# An antibody Fv against the S1 domain of RRP5

The target was the S1 motif domain of the rRNA biogenesis protein RRP5 from Arabidopsis thaliana.

Target sequence: NSVVHGYVCNLIENGCFVRFLGRLTGFAPRSKAIDDPKADVSESFFVGQSVRANIVDVNQEKSRITLSLK

Starting Fv, with heavy (HC) and light (LC) chains each numbered sequentially: VH: EVQLVQSGAEVKKPGASVKVSCKASGYTFTKYSMHWVRQAPGQGLEWIGGISPRNGETKYRRKFQGRVTMTADTSTSTVYMELSSLRSEDTAVYYCTRVLSRDSLNALAYWGQGTLVTVSS VL: DVQVTQSPSSLSASVGDRVTITCRSSQSVINRNRINLLSWYLHKPGKAPQLLIYGADYLQSGVPDRFSGSGSGTDFTLTISSLQPEDFATYYCLQSLKDPLTFGQGTKVEIK

In silico complex, binder last:
Amino acid sequence: NSVVHGYVCNLIENGCFVRFLGRLTGFAPRSKAIDDPKADVSESFFVGQSVRANIVDVNQEKSRITLSLK
Amino acid sequence: EVQLVQSGAEVKKPGASVKVSCKASGYTFTKYSMHWVRQAPGQGLEWIGGISPRNGETKYRRKFQGRVTMTADTSTSTVYMELSSLRSEDTAVYYCTRVLSRDSLNALAYWGQGTLVTVSS
Amino acid sequence: DVQVTQSPSSLSASVGDRVTITCRSSQSVINRNRINLLSWYLHKPGKAPQLLIYGADYLQSGVPDRFSGSGSGTDFTLTISSLQPEDFATYYCLQSLKDPLTFGQGTKVEIK
Repeated sequence: NSVVHGYVCNLIENGCFVRFLGRLTGFAPRSKAIDDPKADVSESFFVGQSVRANIVDVNQEKSRITLSLK
Repeated sequence: EVQLVQSGAEVKKPGASVKVSCKASGYTFTKYSMHWVRQAPGQGLEWIGGISPRNGETKYRRKFQGRVTMTADTSTSTVYMELSSLRSEDTAVYYCTRVLSRDSLNALAYWGQGTLVTVSS
Repeated sequence: DVQVTQSPSSLSASVGDRVTITCRSSQSVINRNRINLLSWYLHKPGKAPQLLIYGADYLQSGVPDRFSGSGSGTDFTLTISSLQPEDFATYYCLQSLKDPLTFGQGTKVEIK
């Protein structure tokens, strides 16, 4: 449940990818990024946007980090 | 929600041209690039090219360069693909498909129903 | 051009089987943001292709969780944990890092 600071590096309908700690990339699903279920993720964030995130899951086998921006 | 509706089947003779339309709805048309993919009988999927509707910028697979033109009409939210100098090997189902990501191509998320183009003598 | 090769070209399986399809790219498909630009599609005759997996291992909305993806760089796998009747189809991987976008040749999954 660590807090990290990073920036949005890619946006898709299902969420956003965030780079942090210089070399890591995590994914914040839309449910953990925006409150409005009808909002377009790409209208709520932009590539390059600085964000503060919580690490909610780490899957070391797949090298996957799940984030919450809330 | 997101819908891509293509024009109907076409039968053409060798040497003719075909123009297939793809009308988009359910999203902001100019924010996502549109691509065309075809499948000839007994073959796999083949990418033809793509267009950014915002500025009309196109990229085409080399084998189609000079024969394909993609255009976008933002007033009707419609993309067109025109393929000229048709040959029998151009017989295929043609699909328009929209990318998942606004800023880069990550995946082809939404697909039109397909348009059968038959080229025969 | 980036070559993408799927294995096997076809397979026969029964409902309930675990199915594994591999995809090998001639070049790494990792972009500058460490995202694998590799996606998987299901395609049935007379229907449009359907996106299953994007970014190598992220499940598309509305796709059942029996589908999963894995791999990075050049070697990728699509797994169906328990094959269902609606899963008999042809599967394609797509690299979308470099133009031209290139599909694998397809893997046909047939009823045993």

All structures and changes in binding described here were computed, and none was checked by experiment.

## CDR-H3 and CDR-L2

The first mutant combined HC Arg102Val in CDR-H3 with LC Asp57Ser in CDR-L2, and it was predicted to bind more tightly than the start. The arginine had lain against target Ser42 and hydrogen-bonded to its backbone. Valine gave up that bond but touched both Ser42 and Leu11, a plausible partner for a small hydrophobic side chain. Nearby, HC Leu100 gained a main-chain hydrogen bond with target Glu13, and HC Asp103 replaced HC Ser101 in bonding to target Asn10. LC Ser57 kept the backbone bond to target Arg64. Both mutations were carried forward as the working design.

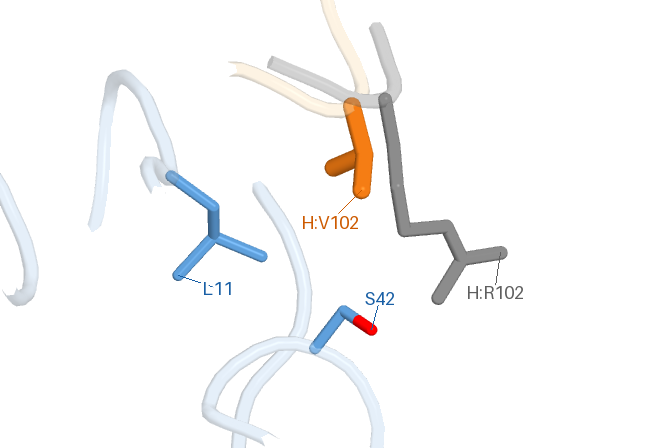
HC Arg102Val beside target Leu11 and Ser42, with the old side chain gray, the new one orange and target residues blue. Each close-up shows one of several predicted models, with close polar atoms joined by dashes; only those that persist from model to model count as bonds in the text.

HC Asp103His with HC Tyr110Asn, both in CDR-H3, scored below the working design. Histidine rested on target Val47, without the aspartate's hydrogen bonds to target Asn10 and the Leu11 backbone. The short asparagine hardly reached target Glu13, which the tyrosine had both covered and hydrogen-bonded. Either loss could have been responsible.

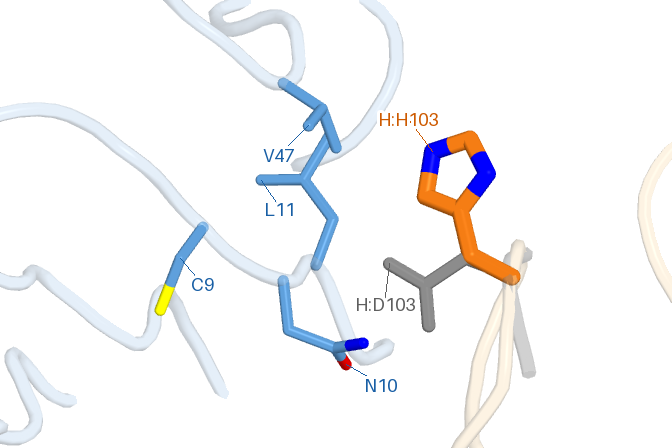
HC Asp103His with target Asn10, Leu11 and Val47.

Pairing HC Leu100Tyr with LC Tyr58Gln brought a large predicted loss. The leucine had sat against target Ile12, and the CDR-L2 tyrosine against target Phe17, Phe27 and Arg64. The mutant could not be placed reliably on the target, so crowding at Ile12 and lost aromatic packing remained only possible explanations.

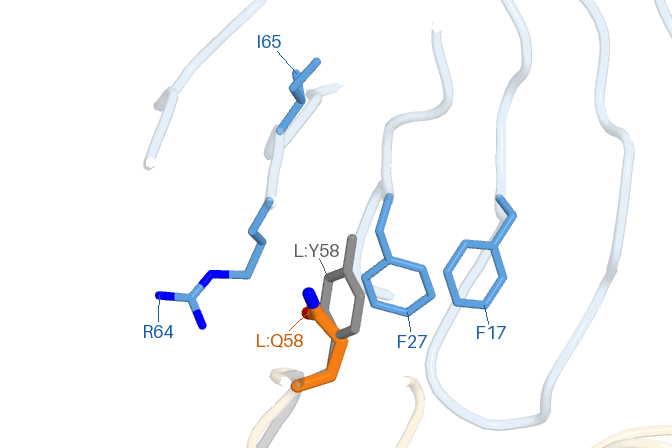
LC Tyr58Gln, overlaid on the earlier design's pose, with target Phe17, Phe27 and Arg64.

Predicted affinity was lower for HC Asp103Leu with LC Ser57Ile. Isoleucine added packing against target Arg64, but leucine, like histidine before it, traded the hydrogen bonds at target Asn10 and Leu11 for contact with Val47. In both mutants HC Val102 also lost its packing, which suggested that the aspartate helped to seat the loop.

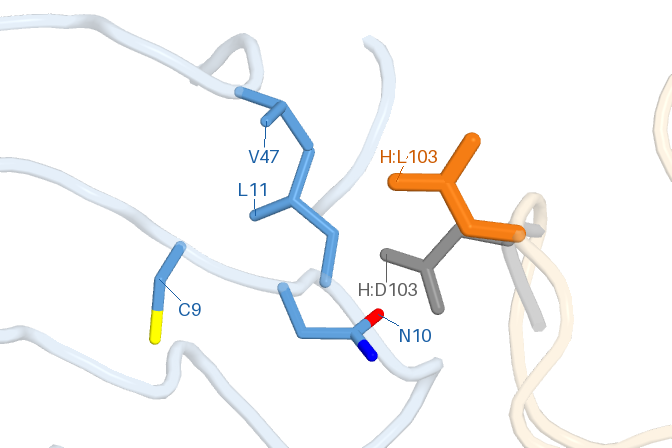
HC Asp103Leu with target Asn10, Leu11 and Val47.

HC Tyr110Trp together with LC Ser57Asp gave a predicted gain. Tryptophan, whose ring NH is a donor, preserved the hydrogen bond to target Glu13. The aspartate, a return to the starting residue, now formed a salt bridge with target Arg64 alongside its backbone bond. This mutant could not separate their contributions, and both entered the working design.

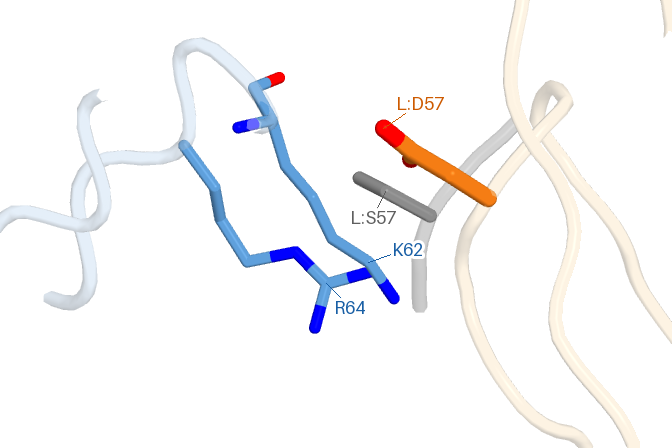
LC Ser57Asp with target Lys62 and Arg64.

## The loops around target Asn10 to Phe17

The combination of HC Tyr32Phe in CDR-H1 and HC Val102Thr was predicted to be severely damaging. The tyrosine had hydrogen-bonded to target Asp40, while the valine had met target Leu11 through both packing and a main-chain bond. No trustworthy model of the complex emerged. Phenylalanine lacks the hydroxyl, and threonine would put a polar group beside a leucine, but neither cause could be established.

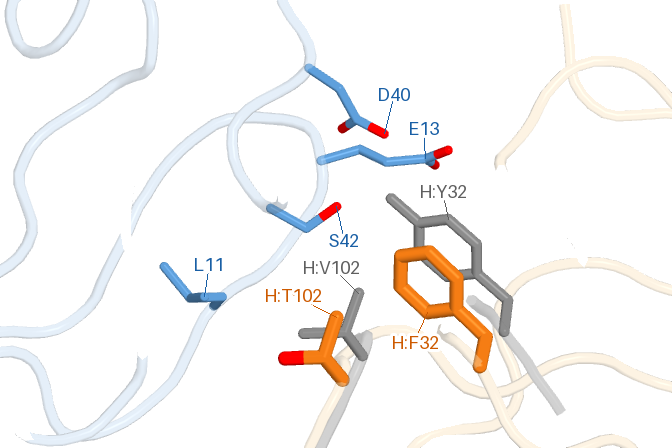
HC Val102Thr and HC Tyr32Phe with target Leu11, Glu13, Asp40 and Ser42.

With LC Ile35Phe alone, in CDR-L1, the Fv was predicted to bind more weakly. The ring kept the isoleucine's contacts with target Asn10 and Phe17 and extended to Cys9 and Thr25. However, HC Asp103 let go of target Asn10, and HC Leu100 lost its main-chain bond with target Glu13. The extra bulk seemed to have been accommodated at the expense of CDR-H3.

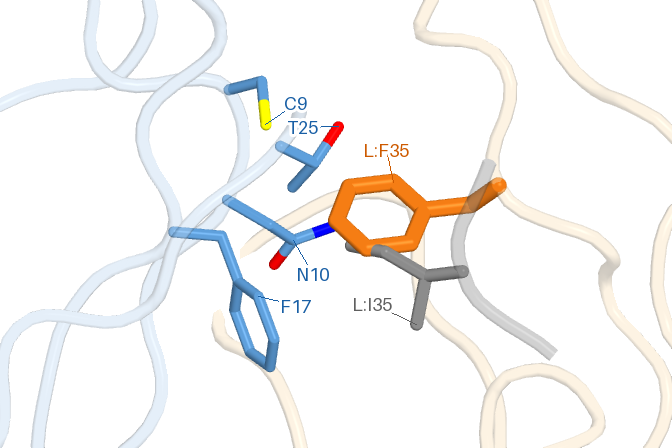
LC Ile35Phe with target Cys9, Asn10, Phe17 and Thr25.

A mutant carrying HC Ser101Lys and HC Asp103Ser scored far below the working design. Lysine still leaned on target Ile12 but lacked the original serine's hydrogen bond to the Leu11 backbone. The new serine at HC 103 only grazed target Leu11 and Val47, so both positions had lost their polar grip on this strand. The salt bridge from LC Asp57 to target Arg64 disappeared too.

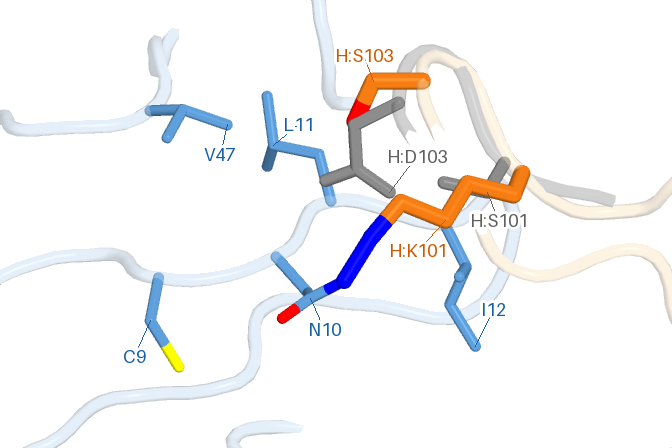
HC Asp103Ser and HC Ser101Lys with target Asn10, Leu11, Ile12 and Val47.

HC Ala107Trp, a single mutation in CDR-H3, produced a large predicted gain. Alanine had made no lasting contact with the target, whereas the indole reached target Ile12 and Phe17. The likeliest reason for the gain was that a broad aromatic ring buried hydrophobic surface beyond the reach of a methyl group. HC Leu100 also picked up contact with target Asn14, and LC Asp57 with target Lys62. The tryptophan joined the working design.

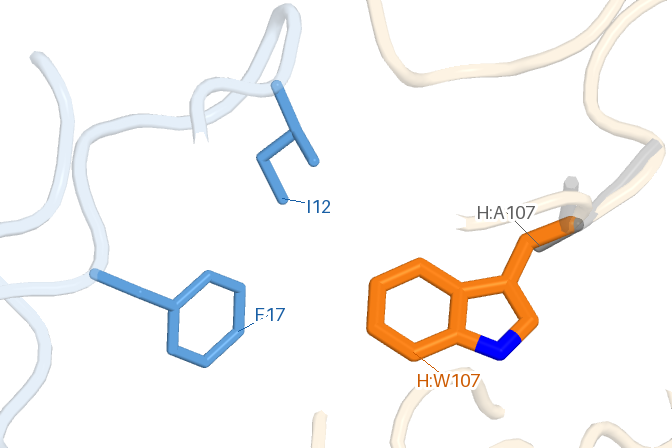
HC Ala107Trp with target Ile12 and Phe17.

## CDR-L1 and the target's loop at Asn14

LC Arg34Asn was predicted to be tolerated, with no clear change. The arginine had only brushed target Arg23 and Thr25, and asparagine made a hydrogen bond to the Arg23 backbone. Elsewhere, HC Lys31 lost its salt bridge to target Glu43. These changes may have cancelled or simply mattered little, and the arginine stayed.

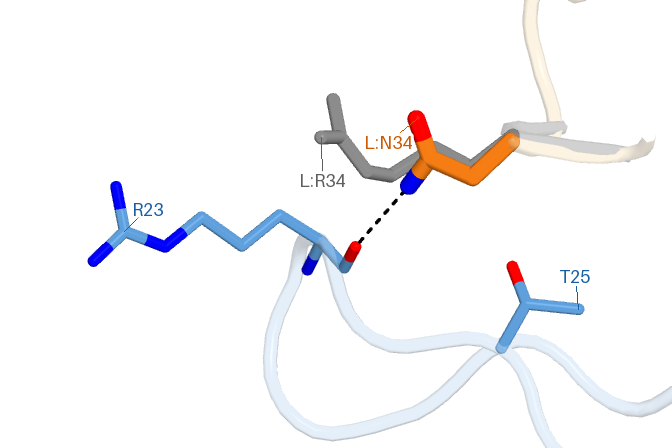
LC Arg34Asn with target Arg23 and Thr25.

For HC Leu100His, predicted affinity was lower. Histidine retained the contacts with target Ile12 and Glu13 and hydrogen-bonded to Asn14, where leucine had only packed. At the same time, LC Gln60 lost its hydrogen bond to that asparagine and LC Tyr54 its packing against it. The new bond apparently displaced existing interactions, and leucine was retained.

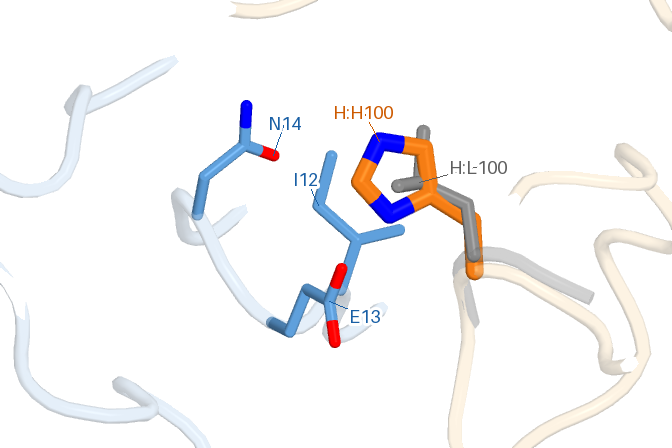
HC Leu100His with target Ile12, Glu13 and Asn14.

## Target Arg64 and the acidic residues facing HC

LC Tyr58Asp led to a predicted loss. Aspartate formed a salt bridge with target Arg64 but surrendered the ring's packing against Phe17, Phe27 and Arg64 itself. A charge pair seemed a poor exchange for covering that aromatic patch, consistent with the earlier mutant that had glutamine here.

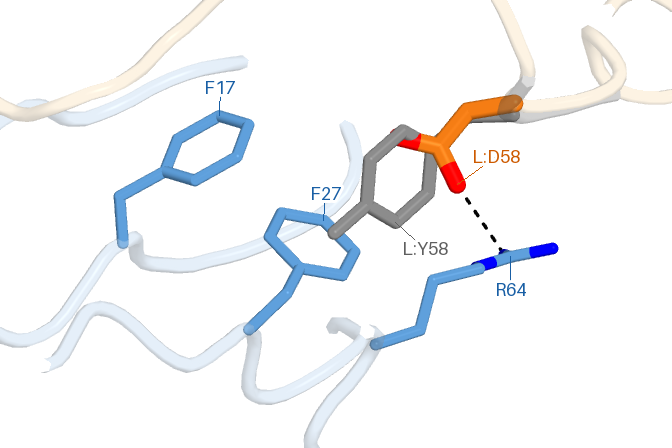
LC Tyr58Asp with target Phe17, Phe27 and Arg64.

LC Asp57Ser, now on its own, scored about level with the working design and was not adopted. Serine kept the contact with target Lys62 and the backbone bond to Arg64, but not the salt bridge. That bridge therefore appeared to be worth little. By inference, the earlier gains involving LC 57 owed more to HC Val102 and HC Trp110, although the background had since changed.

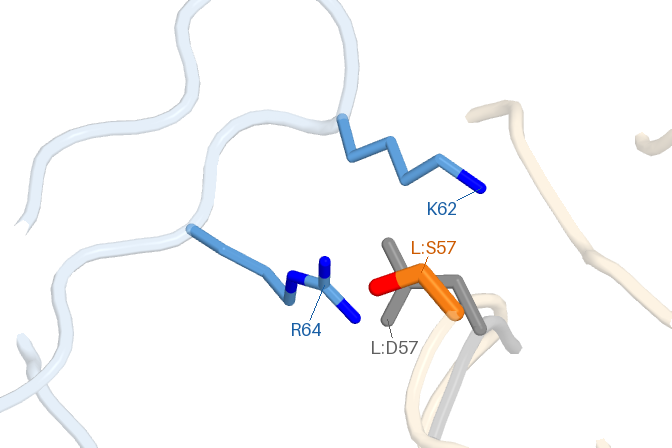
LC Asp57Ser with target Lys62 and Arg64.

Combining HC Lys31Arg in CDR-H1 with LC Asp57Asn left predicted affinity essentially unchanged. Arginine kept the hydrogen bond to target Ser42 and moved the salt bridge from Glu43 to Asp40, exchanging one acidic partner for another. Asparagine lost the charge pair with target Arg64 but bonded to the Lys62 backbone. Neither mutation was kept.

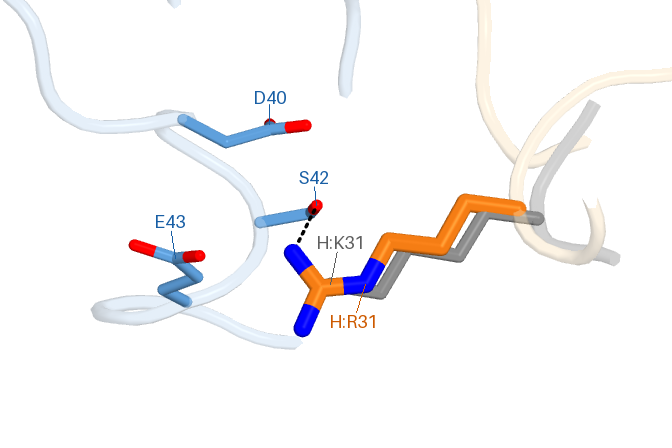
HC Lys31Arg with target Asp40, Ser42 and Glu43.

HC Arg98His, at the base of CDR-H3, together with LC Asp57Glu was predicted to be damaging. Histidine reduced the arginine's salt bridge with target Glu13 to a hydrogen bond. Glutamate maintained the bridge and backbone bond to target Arg64, though it left Lys62. Since LC 57 had accepted serine and asparagine, the lost charge at HC 98 was the likelier cause, but it was not tested alone.

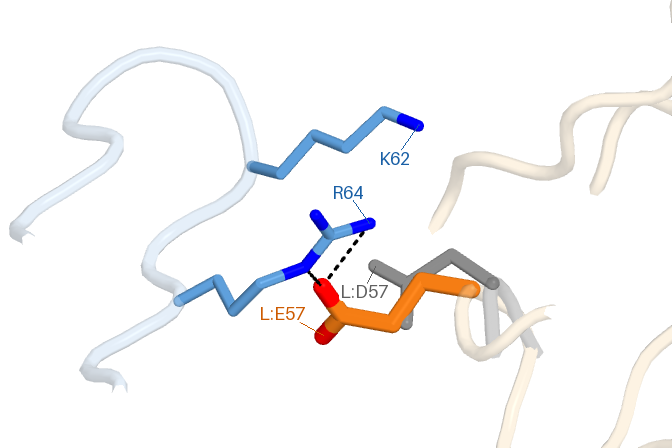
LC Asp57Glu with target Lys62 and Arg64.

## The whole interface

The best design was the one established by HC Ala107Trp. It also carried HC Arg102Val and HC Tyr110Trp, with the LC back at its starting sequence. Its interface was modelled with confidence, and it was predicted to bind far more tightly than the start.

Final design: VH: EVQLVQSGAEVKKPGASVKVSCKASGYTFTKYSMHWVRQAPGQGLEWIGGISPRNGETKYRRKFQGRVTMTADTSTSTVYMELSSLRSEDTAVYYCTRVLSVDSLNWLAWWGQGTLVTVSS VL: DVQVTQSPSSLSASVGDRVTITCRSSQSVINRNRINLLSWYLHKPGKAPQLLIYGADYLQSGVPDRFSGSGSGTDFTLTISSLQPEDFATYYCLQSLKDPLTFGQGTKVEIK

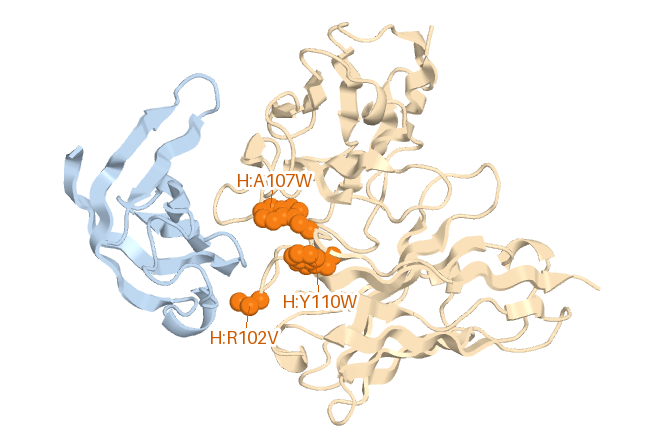
The final complex, with the target pale blue, the binder pale orange and side chains that differ from the start as orange spheres.

The predictions favored a binder that covered the target's hydrophobic surface at Ile12, Phe17 and Phe27. Single mutations gave the clearest support to tryptophan at HC 107, leucine at HC 100, tyrosine at LC 58 and isoleucine at LC 35. Paired mutations pointed, less directly, to serine, valine and aspartate at HC 101 to 103, which combined hydrogen bonds with compact packing along target Asn10 and Leu11. They likewise favored arginine at HC 98 and an aromatic hydrogen-bond donor at HC 110 against target Glu13, and possibly tyrosine at HC 32 against target Asp40. HC 31, LC 34 and LC 57 allowed some exchange among polar residues.

The predictions argued against removing the short hydrogen-bonding side chains of CDR-H3, placing a bulky ring at LC 35, or trading hydrophobic packing for a new hydrogen bond or salt bridge. Added bulk was favored most where a small residue had made no steady contact and hydrophobic target surface lay within reach.